The target is the endoribonuclease YbeY from Synechococcus sp.

Target sequence: MNPLAAIELDLAYLGPDPLGEDRWVELLSSWLAQLQAELPSPLKADAYSLGLQFCDDAAIAELNGQWRQQPKPTDVLSFAAQEDAPEPLEGLPIELGDIVISIPTAERQAPEHGHSLQQELLFLASHGLLHLLGWDHPDEASLAAMLSRQDALVQGAAAH

Starting minibinder sequence: MSEKEKIERIIELEKQEIESNLNALEKALKLLKEAGSERERKNVRLYAIRSAGINFKFYIKQVKETLAQ

Modelled complex:
Amino acid sequence: MNPLAAIELDLAYLGPDPLGEDRWVELLSSWLAQLQAELPSPLKADAYSLGLQFCDDAAIAELNGQWRQQPKPTDVLSFAAQEDAPEPLEGLPIELGDIVISIPTAERQAPEHGHSLQQELLFLASHGLLHLLGWDHPDEASLAAMLSRQDALVQGAAAH
Amino acid sequence: MSEKEKIERIIELEKQEIESNLNALEKALKLLKEAGSERERKNVRLYAIRSAGINFKFYIKQVKETLAQ
Repeated sequence: MNPLAAIELDLAYLGPDPLGEDRWVELLSSWLAQLQAELPSPLKADAYSLGLQFCDDAAIAELNGQWRQQPKPTDVLSFAAQEDAPEPLEGLPIELGDIVISIPTAERQAPEHGHSLQQELLFLASHGLLHLLGWDHPDEASLAAMLSRQDALVQGAAAH
Repeated sequence: MSEKEKIERIIELEKQEIESNLNALEKALKLLKEAGSERERKNVRLYAIRSAGINFKFYIKQVKETLAQ
């Protein structure tokens, strides 16, 4: 049984990556549908837009340095639109922002997590999506809750 | 920081944003040379647009921080 309503997603995709654009549209739409009931009212919608970009370590380190982040490379960055965005326009998708993932970092991290590269990309993208939707992990309890929610999303993707 | 110094800093931030946008457009031109389908060309266009959005968010954040000093 597939109880989830379809979510319309305008995805701005820049690859390459092993899953490909069509798979990411399916995955992200499904994750948004699963999360919809949990979202605060301003973010509840039938249509969303977001960007998903895959890049190398140098490109993501440049973005990370601009945001005054860690001195080391990072695996994923999220640029949420909603923090500074005006009210969404009626009749248009809700703009969530952008997720940027380093493929080489994901490749290195995957074995440390017991993941294939594809599983690691699902982990990183789901993490990025939750951040765009307002999840945060300032302490160990919120991190565990966020990781548990990510697992539920990713396990659903694996079943399909 | 004086008002003059704030404006001078903002000018430098704007120069940095423009340079970042130009670099993204140059990358887009390289990607277009390799694009073999209309779908790939659409994705290159969206990359350029989204890159400009990210650069603008960074610029605005830094302008707000400068003005708060």

All structures and binding effects described here were computed, and would need to be confirmed by experiment.

The first variant put valine in place of both Ala24 and Ile60 of the binder, and the modelled interface improved greatly. Position 24, on the first helix, made no lasting target contact, while Val60, on the second, only grazed target Gln82. Binder Ile54 and Lys57 gained packing against target Trp67, suggesting an indirect effect on how the helices sat. Both valines were carried forward.

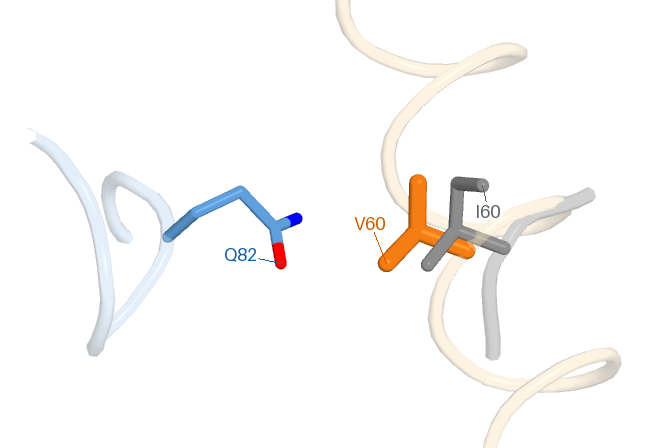
Valine in place of Ile60 near target Gln82, with the old side chain gray, the new one orange and target residues blue. Here and below, any dashes link polar atoms that lie close in one sampled model; the discussion ignores those that don't recur across predictions.

Lysine in place of Asn23, with tryptophan in place of Tyr47, was predicted to be tolerated, without gain. Position 23 still only brushed target Glu62. Tryptophan kept the tyrosine's packing against target Leu14 and Gln53 and added a hydrogen bond to the latter, while binder Arg39 lost its packing against target Glu21. Neither mutation was kept.

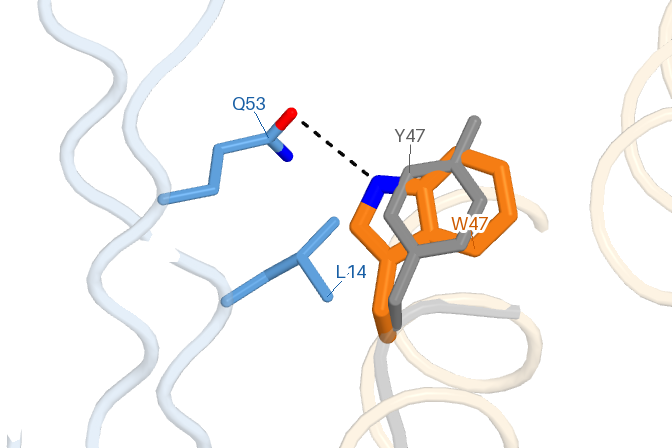
Tryptophan in place of Tyr47, beside target Leu14 and Gln53.

Alanine in place of Arg50 and isoleucine in place of Lys61 gave a far poorer predicted binder, which could not be placed reliably on the target. Arg50 had formed salt bridges with target Glu95 and Asp98, hydrogen-bonded to the backbone of target Gly97, and lain against target Ala12 and Leu50. Losing that network probably mattered most, although Lys61 had also rested on target Trp67.

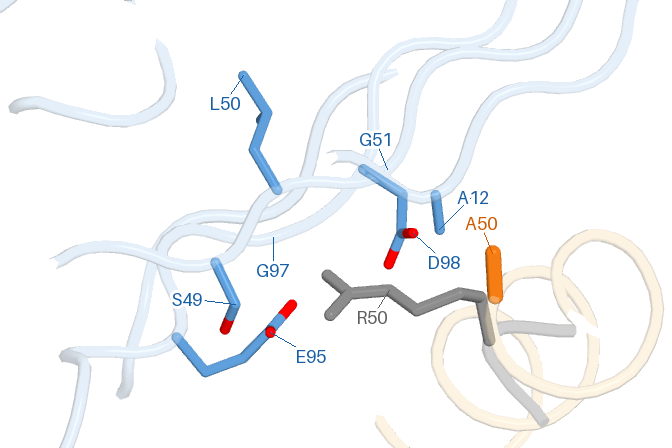
Alanine in place of Arg50, with target Ala12, Leu50, Glu95, Gly97 and Asp98.

The next variant combined asparagine in place of Ser20, phenylalanine in place of Arg45, tryptophan in place of Tyr47 and methionine in place of Lys57. The calculation strongly disfavored it. Methionine packed against target Trp67 and Phe79, but lacked lysine's salt bridge to target Asp98 and its hydrogen bonds to the target backbone at Phe79 and Ala80. Binder Arg39, Arg50 and Ile54 also lost some packing, and no single mutation could be blamed.

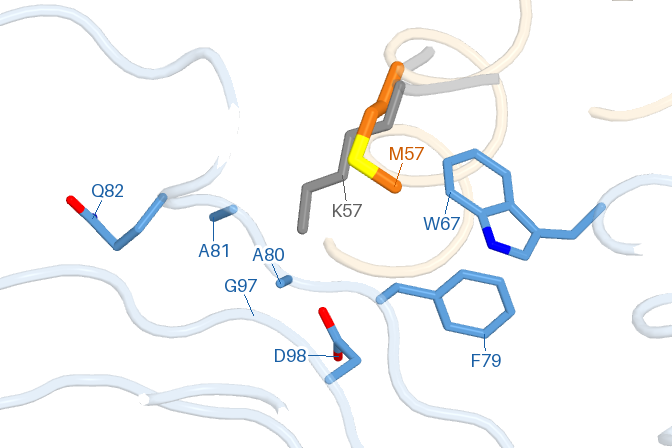
Methionine in place of Lys57, among target Trp67, Phe79, Ala80 and Asp98.

Lysine in place of Asn23 and tryptophan in place of Tyr47 returned, now with tyrosine in place of Phe56, and the prediction hardly moved. Lys23 formed a salt bridge with target Glu62, Trp47 hydrogen-bonded to target Gln53, and Tyr56 reached target Gln82. These extra contacts brought no computed advantage, so the best design so far stood.

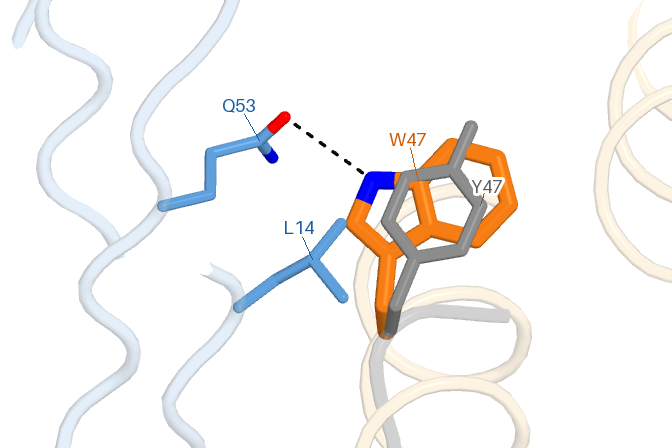
Tryptophan in place of Tyr47, shown with target Leu14 and Gln53.

With glutamate in place of Lys27, valine in place of Tyr47 and glycine in place of Phe58, the modelled interface deteriorated. Position 27 lost only a glancing contact, and Val47 still met target Leu14 and Gln53. Glycine, however, has no side chain to replace the ring that had covered target Gln66 and Trp67, and it tends to weaken helices. New hydrogen bonds from binder Ser20 and Asn23 evidently did not compensate.

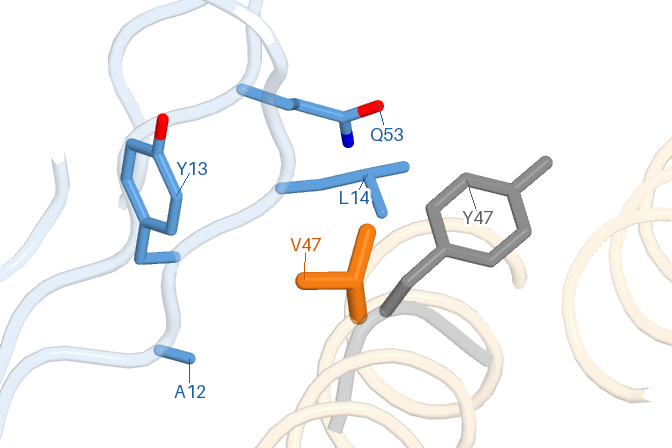
Valine in place of Tyr47, near target Ala12, Tyr13, Leu14 and Gln53.

Phenylalanine in place of Tyr47, lysine in place of Arg50 and leucine in place of Phe58 were together predicted to be very damaging. Each new side chain kept its predecessor's contacts, so these did not explain the result. The cost may have fallen on neighbors: binder Ile54 and Lys57 lost their packing against target Trp67, and Lys57 its salt bridge to target Asp98.

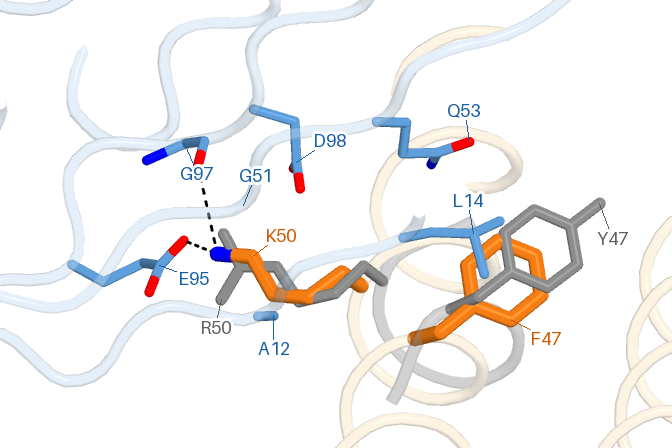
Lysine in place of Arg50 and phenylalanine in place of Tyr47, with target Leu14, Gln53, Glu95 and Asp98.

A variant with valine in place of Arg39, methionine in place of Asn43 and isoleucine in place of Tyr47 was heavily disfavored, and its position on the target became uncertain. Arg39 had paired with the acidic target residues Glu21 and Asp22, and Asn43 had hydrogen-bonded to the same glutamate. Nonpolar side chains can do neither, a plausible cause, though losing the ring at 47 may have contributed.

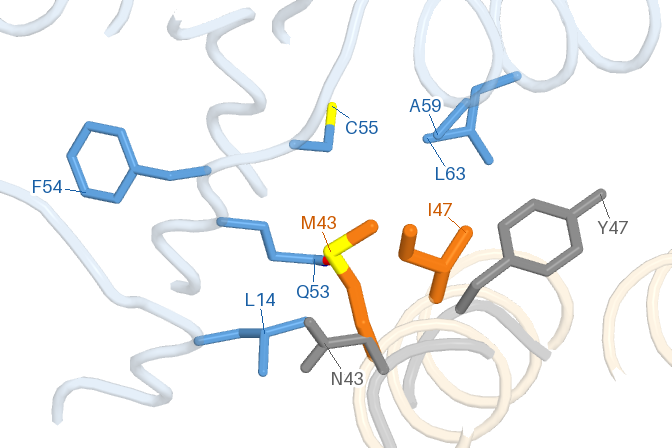
Isoleucine in place of Tyr47 and methionine in place of Asn43, with the old binder laid onto the new pose near target Leu14, Gln53 and Phe54.

Glutamine in place of Lys57 and tyrosine in place of Phe58 left predicted binding about level, and were not kept. Gln57 gave up the salt bridge but still hydrogen-bonded to the backbone of target Ala80. Tyr58 preserved the packing against target Gln66 and Trp67 and added a hydrogen bond to the former's backbone. A charge at 57 therefore seemed dispensable in this pairing.

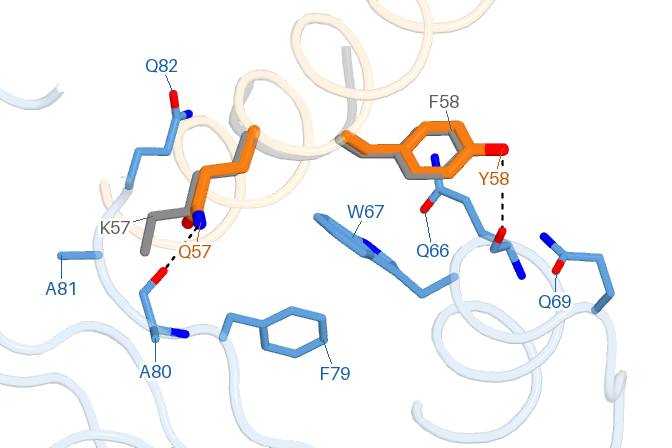
Glutamine in place of Lys57 and tyrosine in place of Phe58, with target Gln66, Trp67, Ala80 and Gln82.

Lysine in place of Arg41, together with glycine in place of Phe58, made a poorer predicted binder. Position 41 had no persistent target contact with either residue, whereas Gly58 again surrendered most of the contact with target Gln66 and Trp67. Binder Lys57 also lost its bonds to target Phe79 and Asp98. The missing ring was the likelier cause.

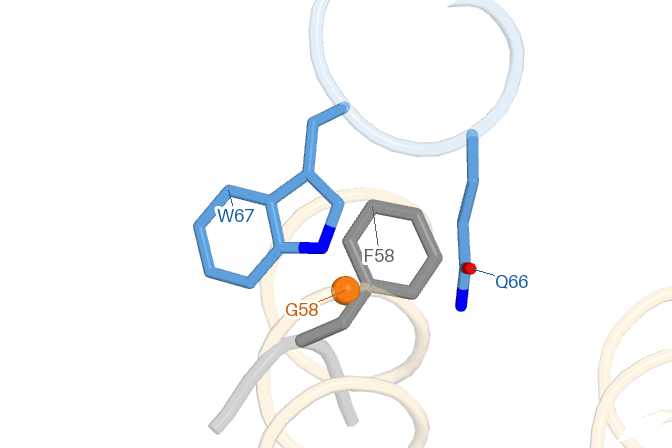
Glycine in place of Phe58, opposite target Gln66 and Trp67.

Serine in place of Glu26, histidine in place of Asn43 and glycine in place of Phe58 came next, and the modelled interface deteriorated sharply. Position 26 lay outside the contacts, and His43 kept the hydrogen bond to target Glu21. Packing was lost at binder positions 39, 50, 54 and 58, but why this variant fared worse than the earlier ones with glycine was unclear.

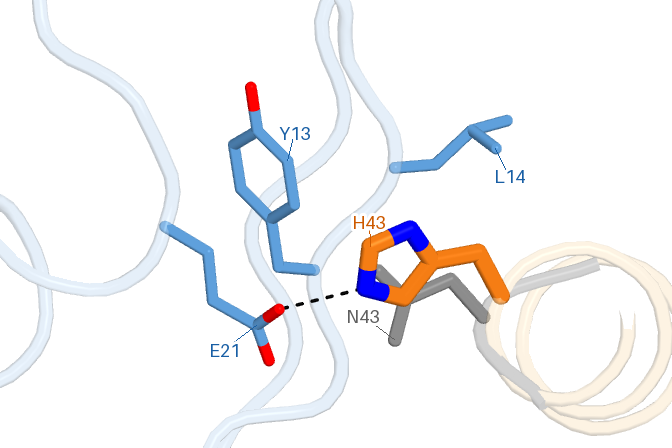
Histidine in place of Asn43, beside target Tyr13, Leu14 and Glu21.

Tyrosine in place of Glu14, glutamate in place of Lys30, tryptophan in place of Tyr47 and isoleucine in place of Phe58 were predicted to be slightly advantageous as a set. The first two made no stable target contact. Trp47 added its hydrogen bond to target Gln53, and Ile58 reached target Phe79 as well as Gln66 and Trp67. Binder Ser20 and Gln62 gained hydrogen bonds to target Gln66, and Lys61 to target Trp67, though Ile54 and Lys57 stopped packing there. All four mutations entered the best design so far.

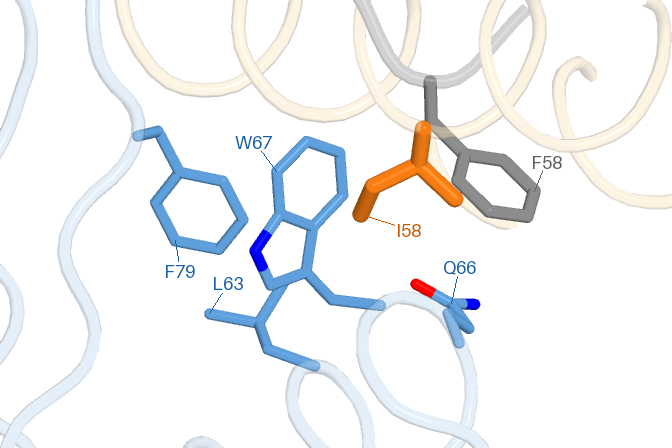
Isoleucine in place of Phe58, among target Leu63, Gln66, Trp67 and Phe79.

On that background, isoleucine in place of both Leu22 and Val44, with tyrosine in place of Phe56, gave a slightly better predicted binder. Ile44 only skimmed target Leu14, as valine had, and the other two did not engage the target, leaving the gain unexplained by contacts. All three were carried forward.

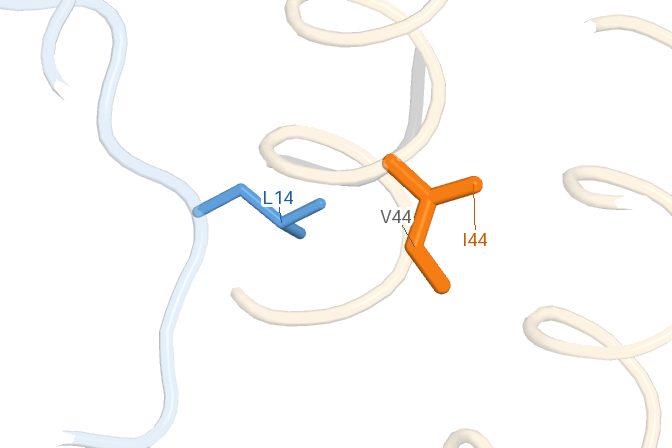
Isoleucine in place of Val44, near target Leu14.

Arginine in place of both Lys15 and Leu31, plus phenylalanine in place of Lys57, was strongly disfavored by the calculation. The arginines had little or no target contact. Phe57 lay against target Trp67 and Phe79, but forfeited lysine's backbone hydrogen bonds and its salt bridge to target Asp98. Binder Trp47 and Arg50 also lost some packing, perhaps because the bulky ring shifted the helix.

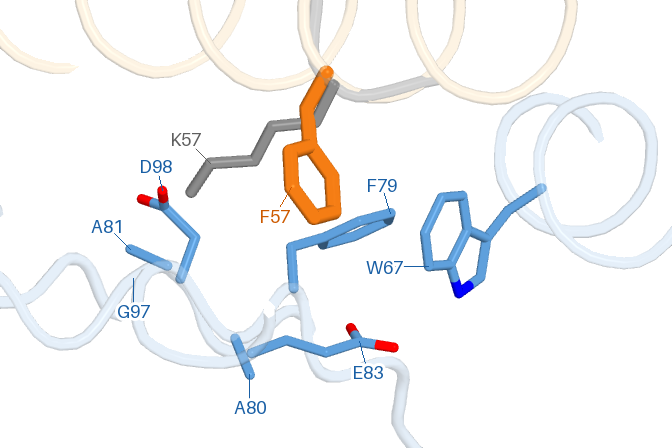
Phenylalanine in place of Lys57, with target Trp67, Phe79, Ala80 and Asp98.

With lysine in place of Tyr14, phenylalanine in place of Tyr56 and methionine in place of Lys57, the modelled interface deteriorated slightly. Of these positions only 57 engaged the target, trading its polar bonds for packing against target Trp67, Phe79 and Ala80. A salt bridge gained between binder Lys64 and target Asp84 accompanied the trade.

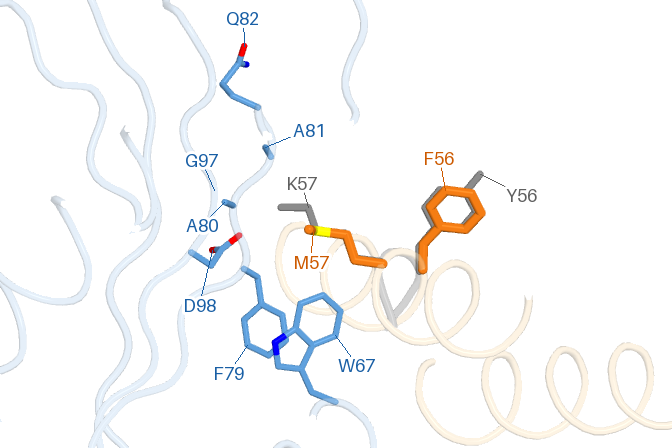
Methionine in place of Lys57 and phenylalanine in place of Tyr56, near target Trp67, Phe79 and Ala80.

Another variant carried lysine in place of Asn43, valine in place of Leu46, histidine in place of Arg50 and leucine in place of Tyr56. It was a much poorer predicted binder. Lys43 paired with target Glu21 and Val46 met target Ala12. Histidine, shorter than arginine and usually neutral, hydrogen-bonded to target Asp98 but lost the salt bridges at position 50, a likely contributor. Binder Arg39 also lost its pairing with target Asp22.

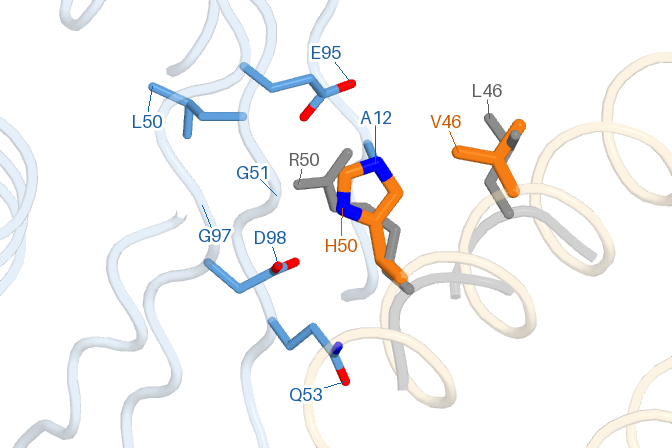
Histidine in place of Arg50 and valine in place of Leu46, with target Ala12, Glu95 and Asp98.

Leucine in place of Trp47, histidine in place of Arg50, valine in place of Lys61 and asparagine in place of Glu65 were predicted to be damaging. His50 found hydrogen bonds to target Ser49, Gly51 and Asp98, and Asn65 to target Gln69, but arginine's salt bridges were again missing. Leu47 and Val61 kept their packing while losing hydrogen bonds to target Gln53 and Trp67, respectively, so the cost was probably shared.

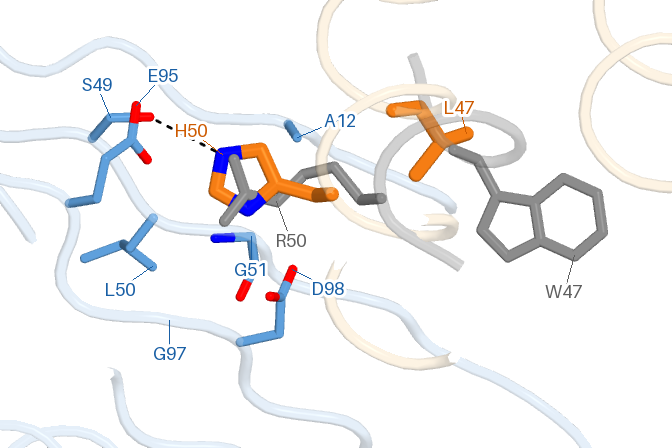
Histidine in place of Arg50 and leucine in place of Trp47, with target Ser49, Gly51, Glu95 and Asp98.

Proline in place of Ile54 and valine in place of Thr66 were heavily disfavored, with no dependable binding arrangement found. Ile54 had sat against target Phe79 and Asp98, while Thr66 had no regular partner. Proline lacks the backbone hydrogen that a helix needs, so it probably distorted the main binding helix.

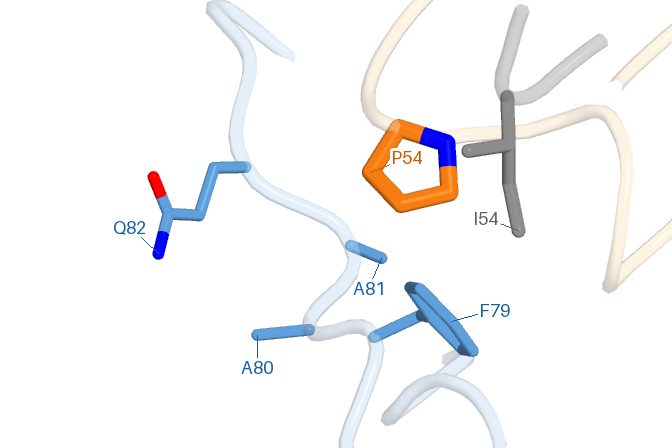
Proline in place of Ile54, with the old binder laid onto the new pose near target Phe79, Ala80, Ala81 and Gln82.

Alanine in place of Glu26, phenylalanine in place of both Trp47 and Tyr56, and methionine in place of Lys57 were predicted to be tolerated, but were not adopted. Phe47 held the packing against target Leu14 and Gln53 without the hydrogen bond, and Met57 leaned on target Phe79 and Ala80. Methionine's mixed results suggested that the accompanying mutations mattered considerably.

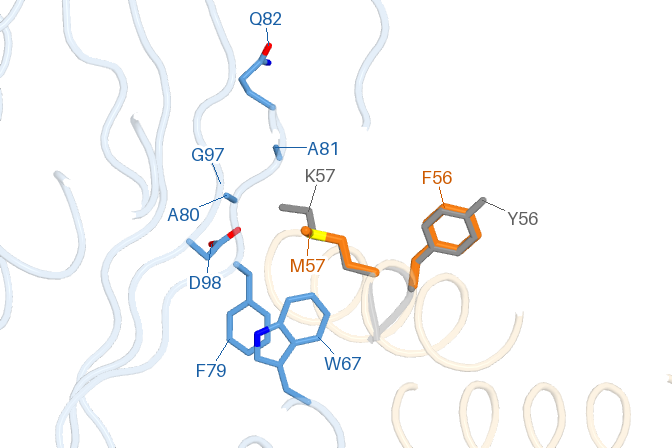
Methionine in place of Lys57 and phenylalanine in place of Tyr56, beside target Phe79, Ala80 and Asp98.

The best design overall, a far better predicted binder than the start, carried Tyr14, Ile22, Val24, Glu30, Ile44, Trp47, Tyr56, Ile58 and Val60.

Final sequence: MSEKEKIERIIELYKQEIESNINVLEKALELLKEAGSERERKNIRLWAIRSAGINYKIYVKQVKETLAQ

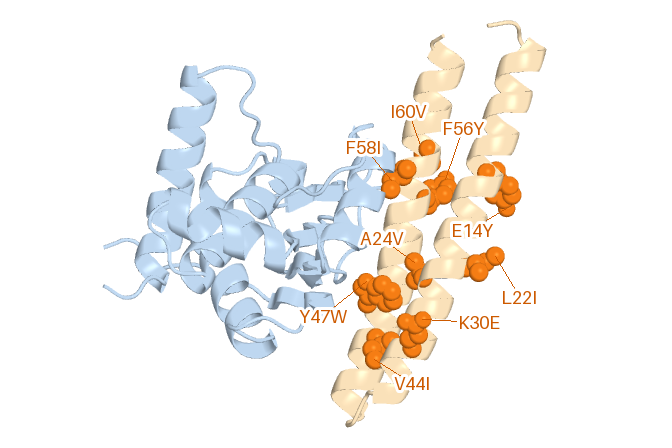
The final complex, with the target pale blue, the binder pale orange and side chains that differ from the start as orange spheres.

For this target, the predictions favor a binder whose second helix carries most of the interface. They favor arginine at 50, reaching target Glu95 and Asp98, and Arg39 with a hydrogen-bonding residue at 43, facing target Glu21 and Asp22. Position 47 suits an aromatic ring against target Leu14 and Gln53, while Ile54 and an isoleucine or aromatic residue at 58 cover the patch around target Trp67 and Phe79. Lysine suits 57 and 61, where it bonds to the target backbone, although 57 can accept glutamine or methionine in some combinations. The valines at 24 and 60 are worth keeping as a pair, since they brought the largest computed gain with hardly any direct contact.

The predictions disfavored every variant that replaced Arg50, even with lysine, or put glycine at 58, as well as those with proline at 54, phenylalanine at 57, or nonpolar residues at 39 and 43. Each of those mutations came with others, so its individual cost remains an inference.